Biochemist: The target is a bacterial shikimate kinase, which phosphorylates shikimate on the way to aromatic amino acids. The binder is a nanobody, numbered sequentially rather than by an antibody scheme.

Target: MELAVSRNIFLTGFMGAGKSTVGRLLANLMNRPFVDLDEMIVQRENRTIADIFAAEGEKYFRDCETSVLNELYQQPVAIYATGGGIVVRDENRRTMKGIGSIVYLKTNWTTLKNRLRKSVDRPLVDPDAGWDHVKALLADRQTFYEDADIVVETDGCTPSQVAHKIASGLML

Starting nanobody: EVQLVESGGGQVETGGSLRLSCQASGSSYAPDFMAWFRQRPGKEREFVATIDYILNKPTYGSSVKGRFTISRDNAKSTVYLQMNSLKPEDTAVYYCYAEVRGLGSWGQGTQVTVSS

This is the structural model for those sequences.
């Protein structure tokens, strides 16, 4: 039986879920390095992700994600924050499960909608009118995120509480 | 933070066409999704179209489906809204929206006026 603390941890989910904040706290709790996979891609490519998309396109960036994942078994055990799209490829989820645990930081629609409301000069009168299509778009992504070893509801929790829930769940 | 600049608005007769552009700049990351919203006179801002960069999937509001097409050009960091068969009720300020790493940004809007 292999303890989860001896393997990598991959944090997945929307950026509003606090992947980097939770990941740094979890890394400290477990005495492991924290790594942002998007930053690994930037360093390997010596260019920003926006520049990769502009010069090479989306498929190339997704190939970079897969390539980086396939090299991680050569690296020290770490806590990884992942980009939002890495879970779409089945092979990426299989690789992450093979060398670590996938932890989905689930953020409910209410929290995401509140971010959208705060970014306009005037609030929307009907909070669900027109946003149902964005909700459906985000829900389509959730089917890929739910293919995880642990799903953690983050709403109503501090980042520290989320990190402790992850550490506790992995030790069981 | 991403900056969004819309262009391509203007005045057109009923049945005509316009193409709106939204150019994104100032971010090291690609968007998670980009969208168009509009605000018709006396109405609240409403959804028009979105394109998911992760699933590469467009979605449309019911009032524009079949007439409007959202697309993207990664080389120009630009999203387009092709608006065909325009009607007077399409008269609005059209706003671009982008979500990048959990942070949303809006453009300043571009006016579209459809005359009878």
């Amino acid at each position: 039986m292999e303890l989860a603390v001896s393997r990598n941890i991959f944090l997945t989910g929307f950026m509003g879920a606090g992947k980097s904040t939770v990941g740094r706290l979890l890394a400290n709790l477990m005495n492991r390095p924290f790594v942002d996979l998007d930053e690994m891609i930037v360093q390997r490519e010596n260019r920003t992700i926006a520049d990769i998309f502009a010069a090479e396109g989306e498929k190339y960036f997704r190939d970079c994600e897969t390539s980086v994942l396939n090299e991680l078994y050569q690296q020290p055990v770490a806590i990884y924050a992942t980009g939002g799209g890495i879970v779409v490829r089945d092979e990426n989820r299989r690789t992450m499960k093979g060398i670590g645990s996938i932890v989905y930081l689930k953020t409910n629609w209410t929290t995401l909608k509140n971010r959208l409301r705060k970014s306009v000069d005037r609030p929307l009168v009907d909070p669900d009118a027109g946003w149902d299509h964005v909700k459906a778009l985000l829900a389509d992504r959730q089917t890929f995120y739910e293919d995880a070893d642990i799903v953690v509801e983050t709403d109503g929790c501090t980042p520290s509480q989320v990190a402790h829930k992850i550490a506790s769940g992995l030790m069981l | 933070e991403v900056q969004l600049v819309e262009s391509g608005g203007g005045q057109v007769e009923t049945g005509g066409s316009l193409r709106l552009s939204c150019q994104a700049s100032g971010s090291s990351y690609a968007p998670d999704f980009m969208a168009w919203f509009r605000q018709r006179p006396g109405k609240e801002r409403e959804f028009v179209a979105t394109i998911d960069y992760i699933l590469n999937k467009p979605t449309y509001g019911s009032s524009v489906k079949g007439r409007f097409t959202i697309s993207r050009d990664n080389a120009k960091s630009t999203v387009y809204l092709q608006m065909n068969s325009l009607k007077p009720e399409d008269t609005a300020v059209y706003y671009c929206y982008a979500e990048v790493r959990g942070l949303g940004s809006w453009g300043q809007g571009t006016q579209v006026t459809v005359s009878s």

Where does it sit?

Structural biologist: Across several helices and loops of the target, including hydrophobic Ile49, Phe53 and Leu137 and charged Asp36, Glu39 and Arg141. All structures and binding changes here are computed, and none is confirmed by measurement. Each variant is compared with the template, the best design so far.

Biochemist: What happens with asparagine in place of Tyr29 in CDR1 and lysine in place of Gly102 in CDR3?

Structural biologist: Predicted affinity falls sharply. Tyr29 hydrogen-bonds to the target's Glu39 and lies against Ile49, while Gly102's backbone bonds to the target's Arg115. The variant has no reliable pose, and either substitution could be responsible.

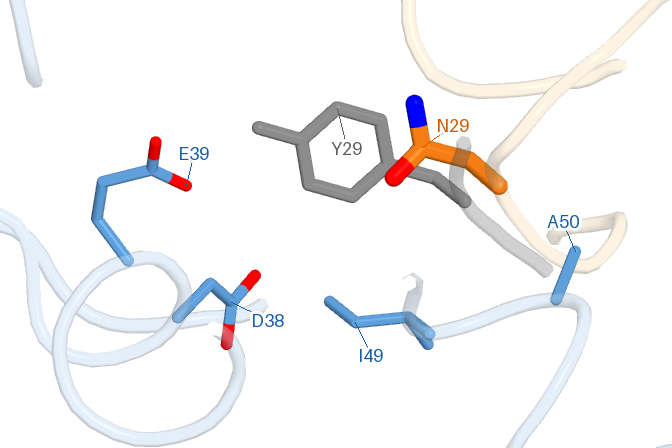
Asparagine in place of Tyr29 near target Glu39 and Ile49, with the old side chain gray, the new one orange and target residues blue. Only one of the repeated predictions is pictured each time, with dashes for its possible hydrogen bonds; a bond that most other predictions lack is treated as absent in the text.

Biochemist: And glycine in place of Ser27 in CDR1, with serine in place of Gly102?

Structural biologist: The modelled interaction is about the same, so the template stays. Position 27 only grazes the target's Ala50 either way. Position 102 trades its bond to target Arg115 for one to Gly16's backbone, perhaps an even exchange.

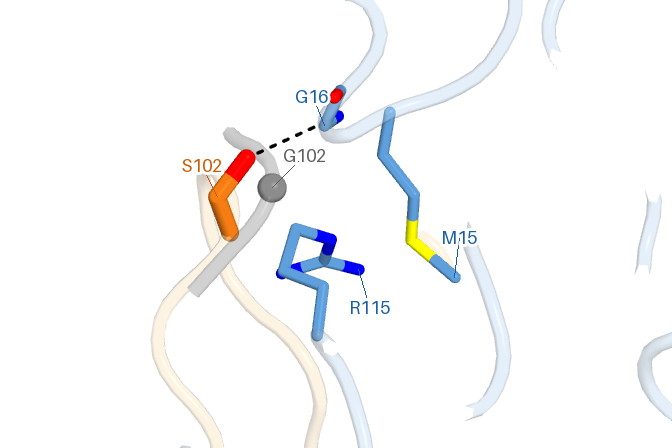
Serine in place of Gly102, with target Met15, Gly16 and Arg115.

Biochemist: Isoleucine in place of Asp32, in CDR1?

Structural biologist: The modelled interaction gets much weaker. Asp32 makes a backbone hydrogen bond with the target's Arg141, and with isoleucine no dependable pose emerges. A branched hydrocarbon probably suits that positive neighbor less than a carboxylate does.

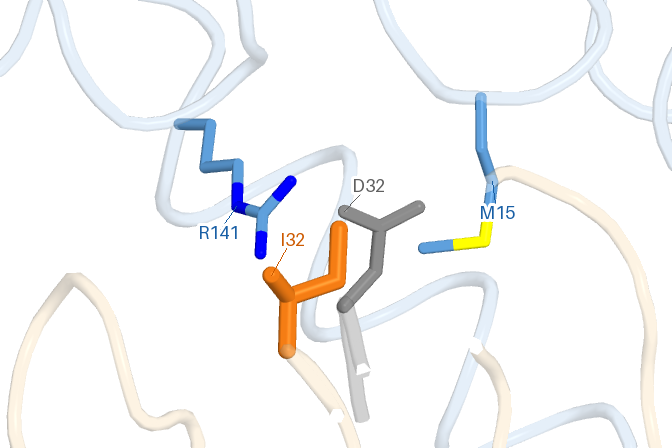
Isoleucine in place of Asp32, with target Met15 and Arg141.

Biochemist: Glutamine in place of Gly104, in CDR3?

Structural biologist: Predicted affinity rises, and this becomes the template. Glycine hardly reaches the target's Ser119, whereas glutamine rests against it, plausibly filling space beside that polar loop residue.

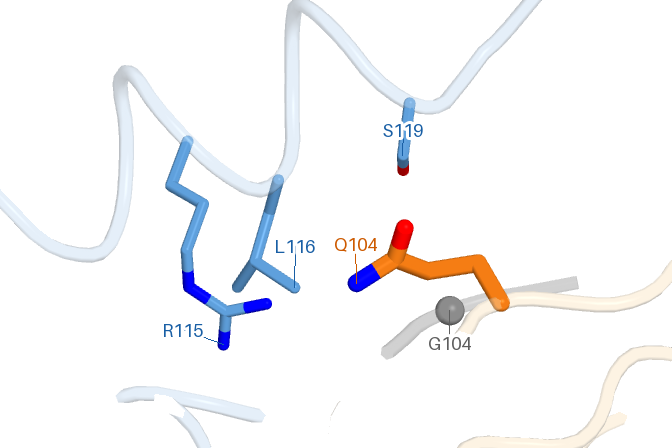
Glutamine in place of Gly104, with target Arg115, Leu116 and Ser119.

Biochemist: What about valine in place of Tyr29 and methionine in place of Arg101 in CDR3?

Structural biologist: There is a large fall in predicted affinity. Valine lacks the hydroxyl that reaches the target's Glu39, and methionine cannot reproduce Arg101's salt bridges to target Asp36 and Asp38. The pose is uncertain, and the two effects cannot be separated.

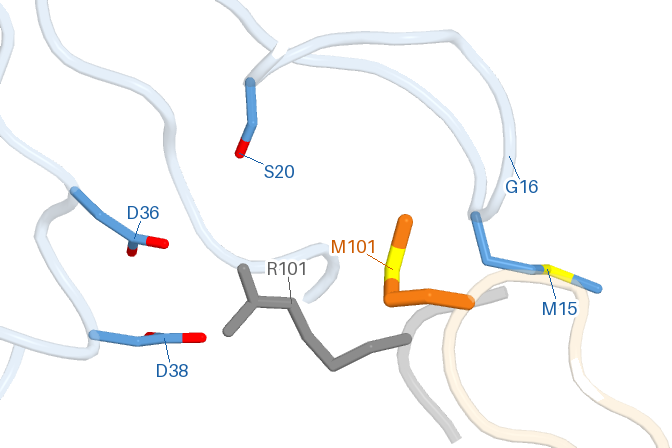
Methionine in place of Arg101, laid onto the template's pose, with target Asp36 and Asp38.

Biochemist: Valine in place of Ala30 in CDR1, and methionine in place of Glu99 in CDR3?

Structural biologist: The modelled interaction gets stronger, and both carry forward. Valine keeps alanine's contact with the target's Phe53. Methionine gives up a salt bridge to target Arg115, stays against Met15 and adds Leu116. Extra nonpolar contact may help, though neither substitution can be credited alone.

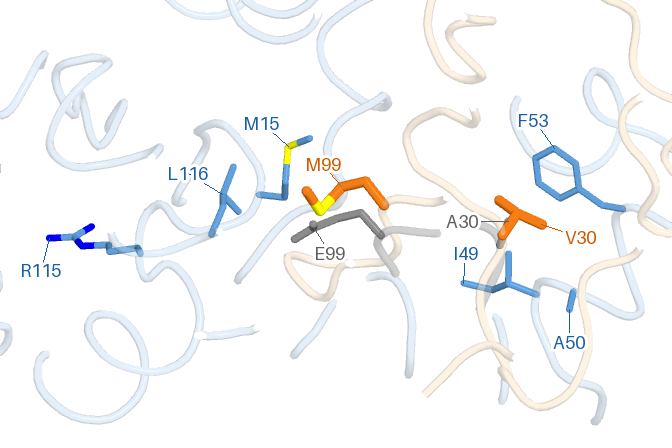
Valine in place of Ala30 and methionine in place of Glu99, with target Met15, Phe53, Arg115 and Leu116.

Biochemist: Tyrosine in place of Ser28 and valine in place of Met34, both in CDR1, plus asparagine in place of Gly102?

Structural biologist: Predicted affinity rises, and all three join the template. Tyr28 keeps serine's contact with target Thr48 and its backbone bonds to Ile49 and Ala50, while adding packing against Glu39 and Val42 and a hydrogen bond to Glu39. Asn102 bonds to the target's Gly16 backbone, which glycine by now only brushes. Position 34 has no lasting contact either way, and Asp32 leaves the target's Met15. The tyrosine is a plausible contributor, but it is not isolated.

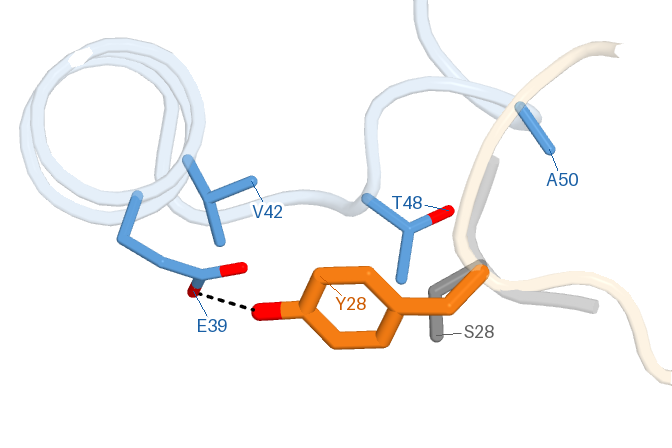
Tyrosine in place of Ser28, with target Glu39, Val42, Thr48 and Ala50.

Biochemist: Lysine in place of Tyr29 and glutamine in place of Asp32?

Structural biologist: The modelled interaction gets far weaker, and no convincing pose remains. In this template Asp32 also forms a salt bridge with the target's Arg141, which neutral glutamine cannot make. Lysine could complement target Glu39 but has no ring to lay against Ile49.

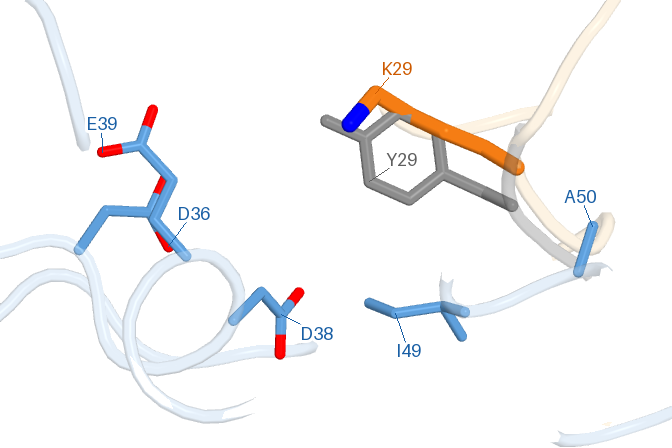
Lysine in place of Tyr29, with target Asp36, Asp38, Glu39 and Ile49.

Biochemist: Threonine in place of Asp32, with tyrosine in place of Leu103 in CDR3?

Structural biologist: Predicted affinity falls steeply. Threonine keeps the backbone bond to target Arg141 and touches Met15, but the salt bridge is gone. Position 103 has no persistent contact before or after, and Gln104 shifts from the target's Val120 to Ser119. The missing charge is the likeliest cause.

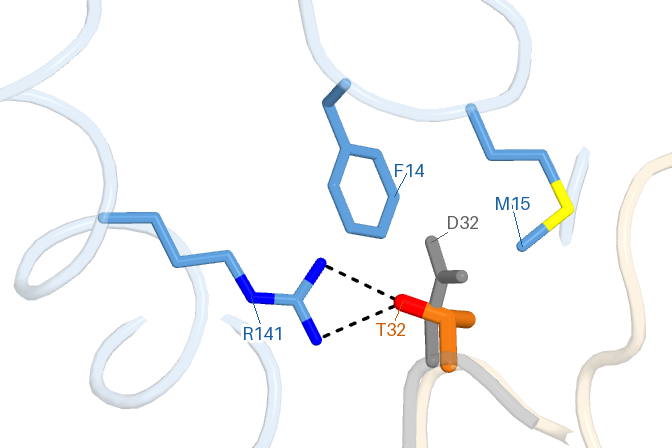
Threonine in place of Asp32, with target Phe14, Met15 and Arg141.

Biochemist: Tryptophan in place of Asp52 in CDR2, and tyrosine in place of Arg101?

Structural biologist: The modelled interaction gets much weaker, with no trustworthy pose. Asp52 lies against the target's Leu137 and pairs with Arg141, while Arg101 pairs with target Asp36 and Asp38. Bulky neutral rings can supply neither charge.

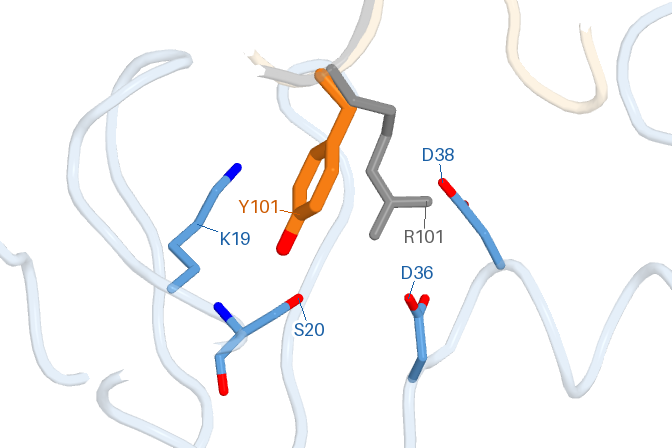
Tyrosine in place of Arg101, laid onto the template's pose, with target Lys19, Asp36 and Asp38.

Biochemist: Phenylalanine in place of Val30, glutamate in place of Asp32 and threonine in place of Asp52?

Structural biologist: Predicted affinity falls a long way, and the placement is unresolved. Phenylalanine may crowd the target's Ile49 and Phe53, where valine fits. Of the two aspartates paired with target Arg141, one grows longer and the other loses its charge. Any of these could matter.

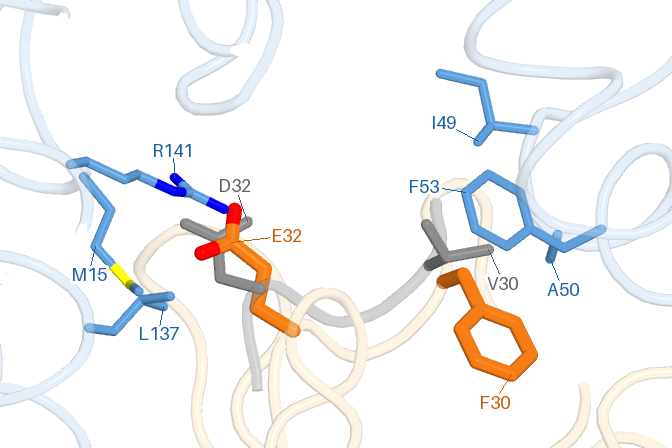
Phenylalanine in place of Val30 and glutamate in place of Asp32, with target Ile49, Phe53 and Arg141.

Biochemist: Arginine in place of Ser27, with threonine in place of Asp52?

Structural biologist: The modelled interaction gets far weaker and has no settled pose. Ser27 only skims the target's Thr48 and Ala50, so I suspect the loss of Asp52's salt bridge to target Arg141, although the bulky arginine could also interfere.

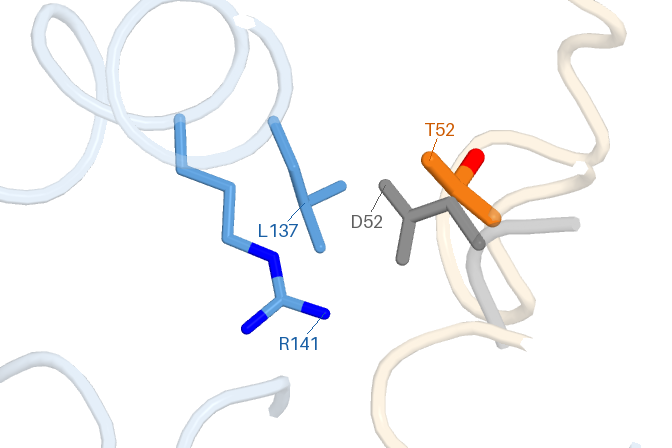
Threonine in place of Asp52, with target Leu137 and Arg141.

Biochemist: Glutamine in place of Tyr29, and leucine in place of Ile54 in CDR2?

Structural biologist: Predicted affinity falls sharply, leaving no credible pose. Ile54 fits against the target's Gly84, Gly85 and Arg141, where leucine's different branching might matter. Losing Tyr29's ring against target Ile49 could equally explain it.

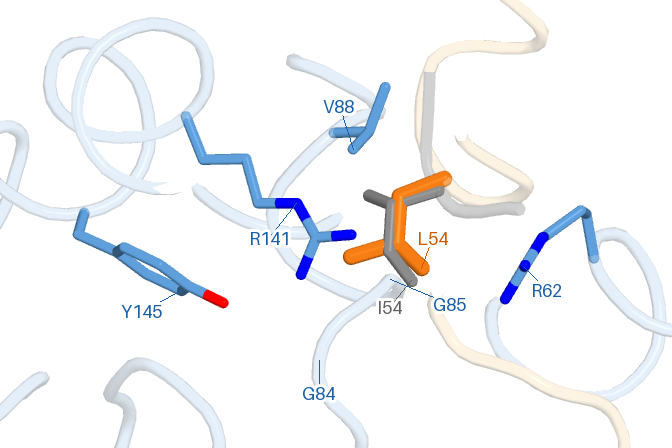
Leucine in place of Ile54, with target Gly84, Gly85 and Arg141.

Biochemist: Lysine in place of Pro58, in CDR2?

Structural biologist: Predicted affinity is essentially unchanged, and proline stays. Neither residue holds a contact with the target. Elsewhere, gains such as Asn56's hydrogen bond to target Glu58 may offset losses at target Val120 and Arg122.

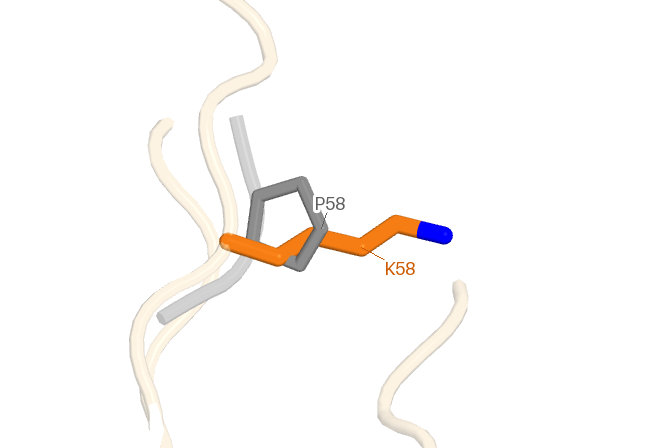
Lysine in place of Pro58, with no target residue close enough to draw.

Biochemist: Aspartate in place of Met99?

Structural biologist: The modelled interaction holds about level, and methionine stays. Aspartate also lies against the target's Met15 and Leu116, so this position does not seem to need a hydrophobic residue. Asn102 and Gln104 lose their bonds to the target's backbone, while Tyr97 gains one at target Leu116.

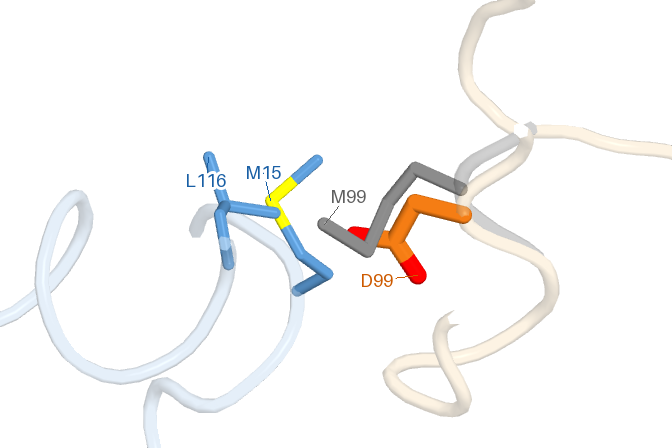
Aspartate in place of Met99, with target Met15 and Leu116.

Biochemist: Lysine in place of Tyr29, with leucine in place of Tyr97 and isoleucine in place of Met99 in CDR3?

Structural biologist: Predicted affinity falls heavily, and the pose is undetermined. The template has Tyr97 against the target's Trp131 and Met99 against target Met15 and Leu116. Either change could contribute, but replacing Tyr29 is the feature shared with several earlier large falls.

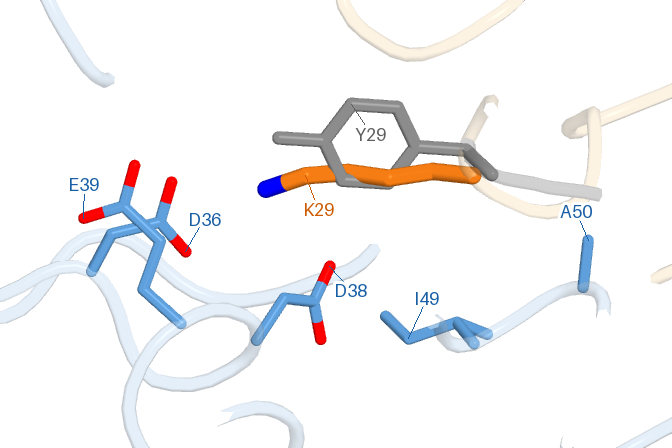
Lysine in place of Tyr29, with target Glu39, Ile49 and Ala50.

Biochemist: Asparagine in place of Tyr97, and arginine in place of Leu103?

Structural biologist: The modelled interaction gets stronger, and both are kept. Position 97 loses its contact with the target's Trp131, and Arg103 only just reaches target Ser119. Phe33 and Phe37 gain the target's His133 and Asp32 regains target Met15, while Asp32's backbone bond to target Arg141 and Gln104's bond to target Leu116 disappear. These contacts do not clearly explain the gain.

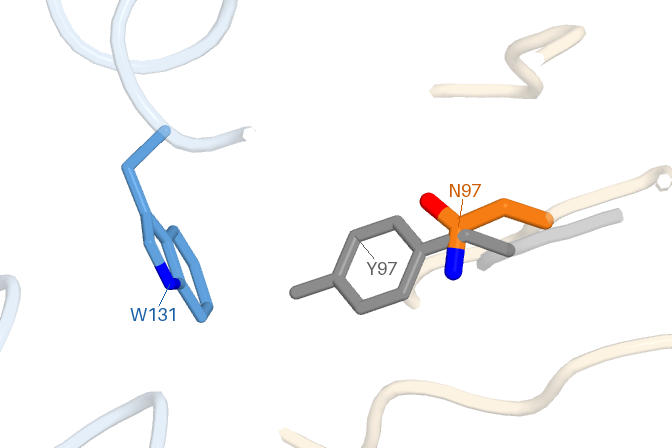
Asparagine in place of Tyr97, with target Trp131.

Biochemist: Which design comes out best overall?

Structural biologist: That one, with a confidently modelled interface and predicted affinity far above the start. It carries Tyr28, Val30, Val34, Asn97, Met99, Asn102, Arg103 and Gln104.

Final nanobody: EVQLVESGGGQVETGGSLRLSCQASGSYYVPDFVAWFRQRPGKEREFVATIDYILNKPTYGSSVKGRFTISRDNAKSTVYLQMNSLKPEDTAVYYCNAMVRNRQSWGQGTQVTVSS

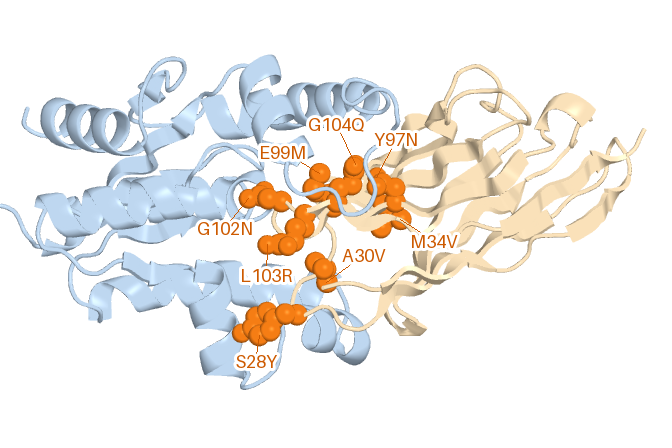
The final complex, with the target pale blue, the nanobody pale orange and side chains that differ from the start as orange spheres.

Biochemist: So what does this target want from a binder?

Structural biologist: The predictions favor aspartates at binder positions 32 and 52 facing the target's Arg141, arginine at 101 facing target Asp36, and tyrosine at 29 meeting target Glu39 and Ile49. Every variant replacing one of these has much lower predicted affinity, so such substitutions look best avoided, though only Asp32 is ever changed alone.

The favored design also sets hydrophobic Val30 against the target's Phe53, Phe33 against target Leu137, and Ile54 and Leu55 around target Arg141. Glutamine at 104, along the target's Ser119 loop, is the one predicted gain traced to a single substitution. Tyrosine at 28 and asparagine at 102 add hydrogen bonds, but their benefit is seen only in combination. Positions 58 and 99 appear more tolerant, and position 97 does not need its ring when Arg103 is present.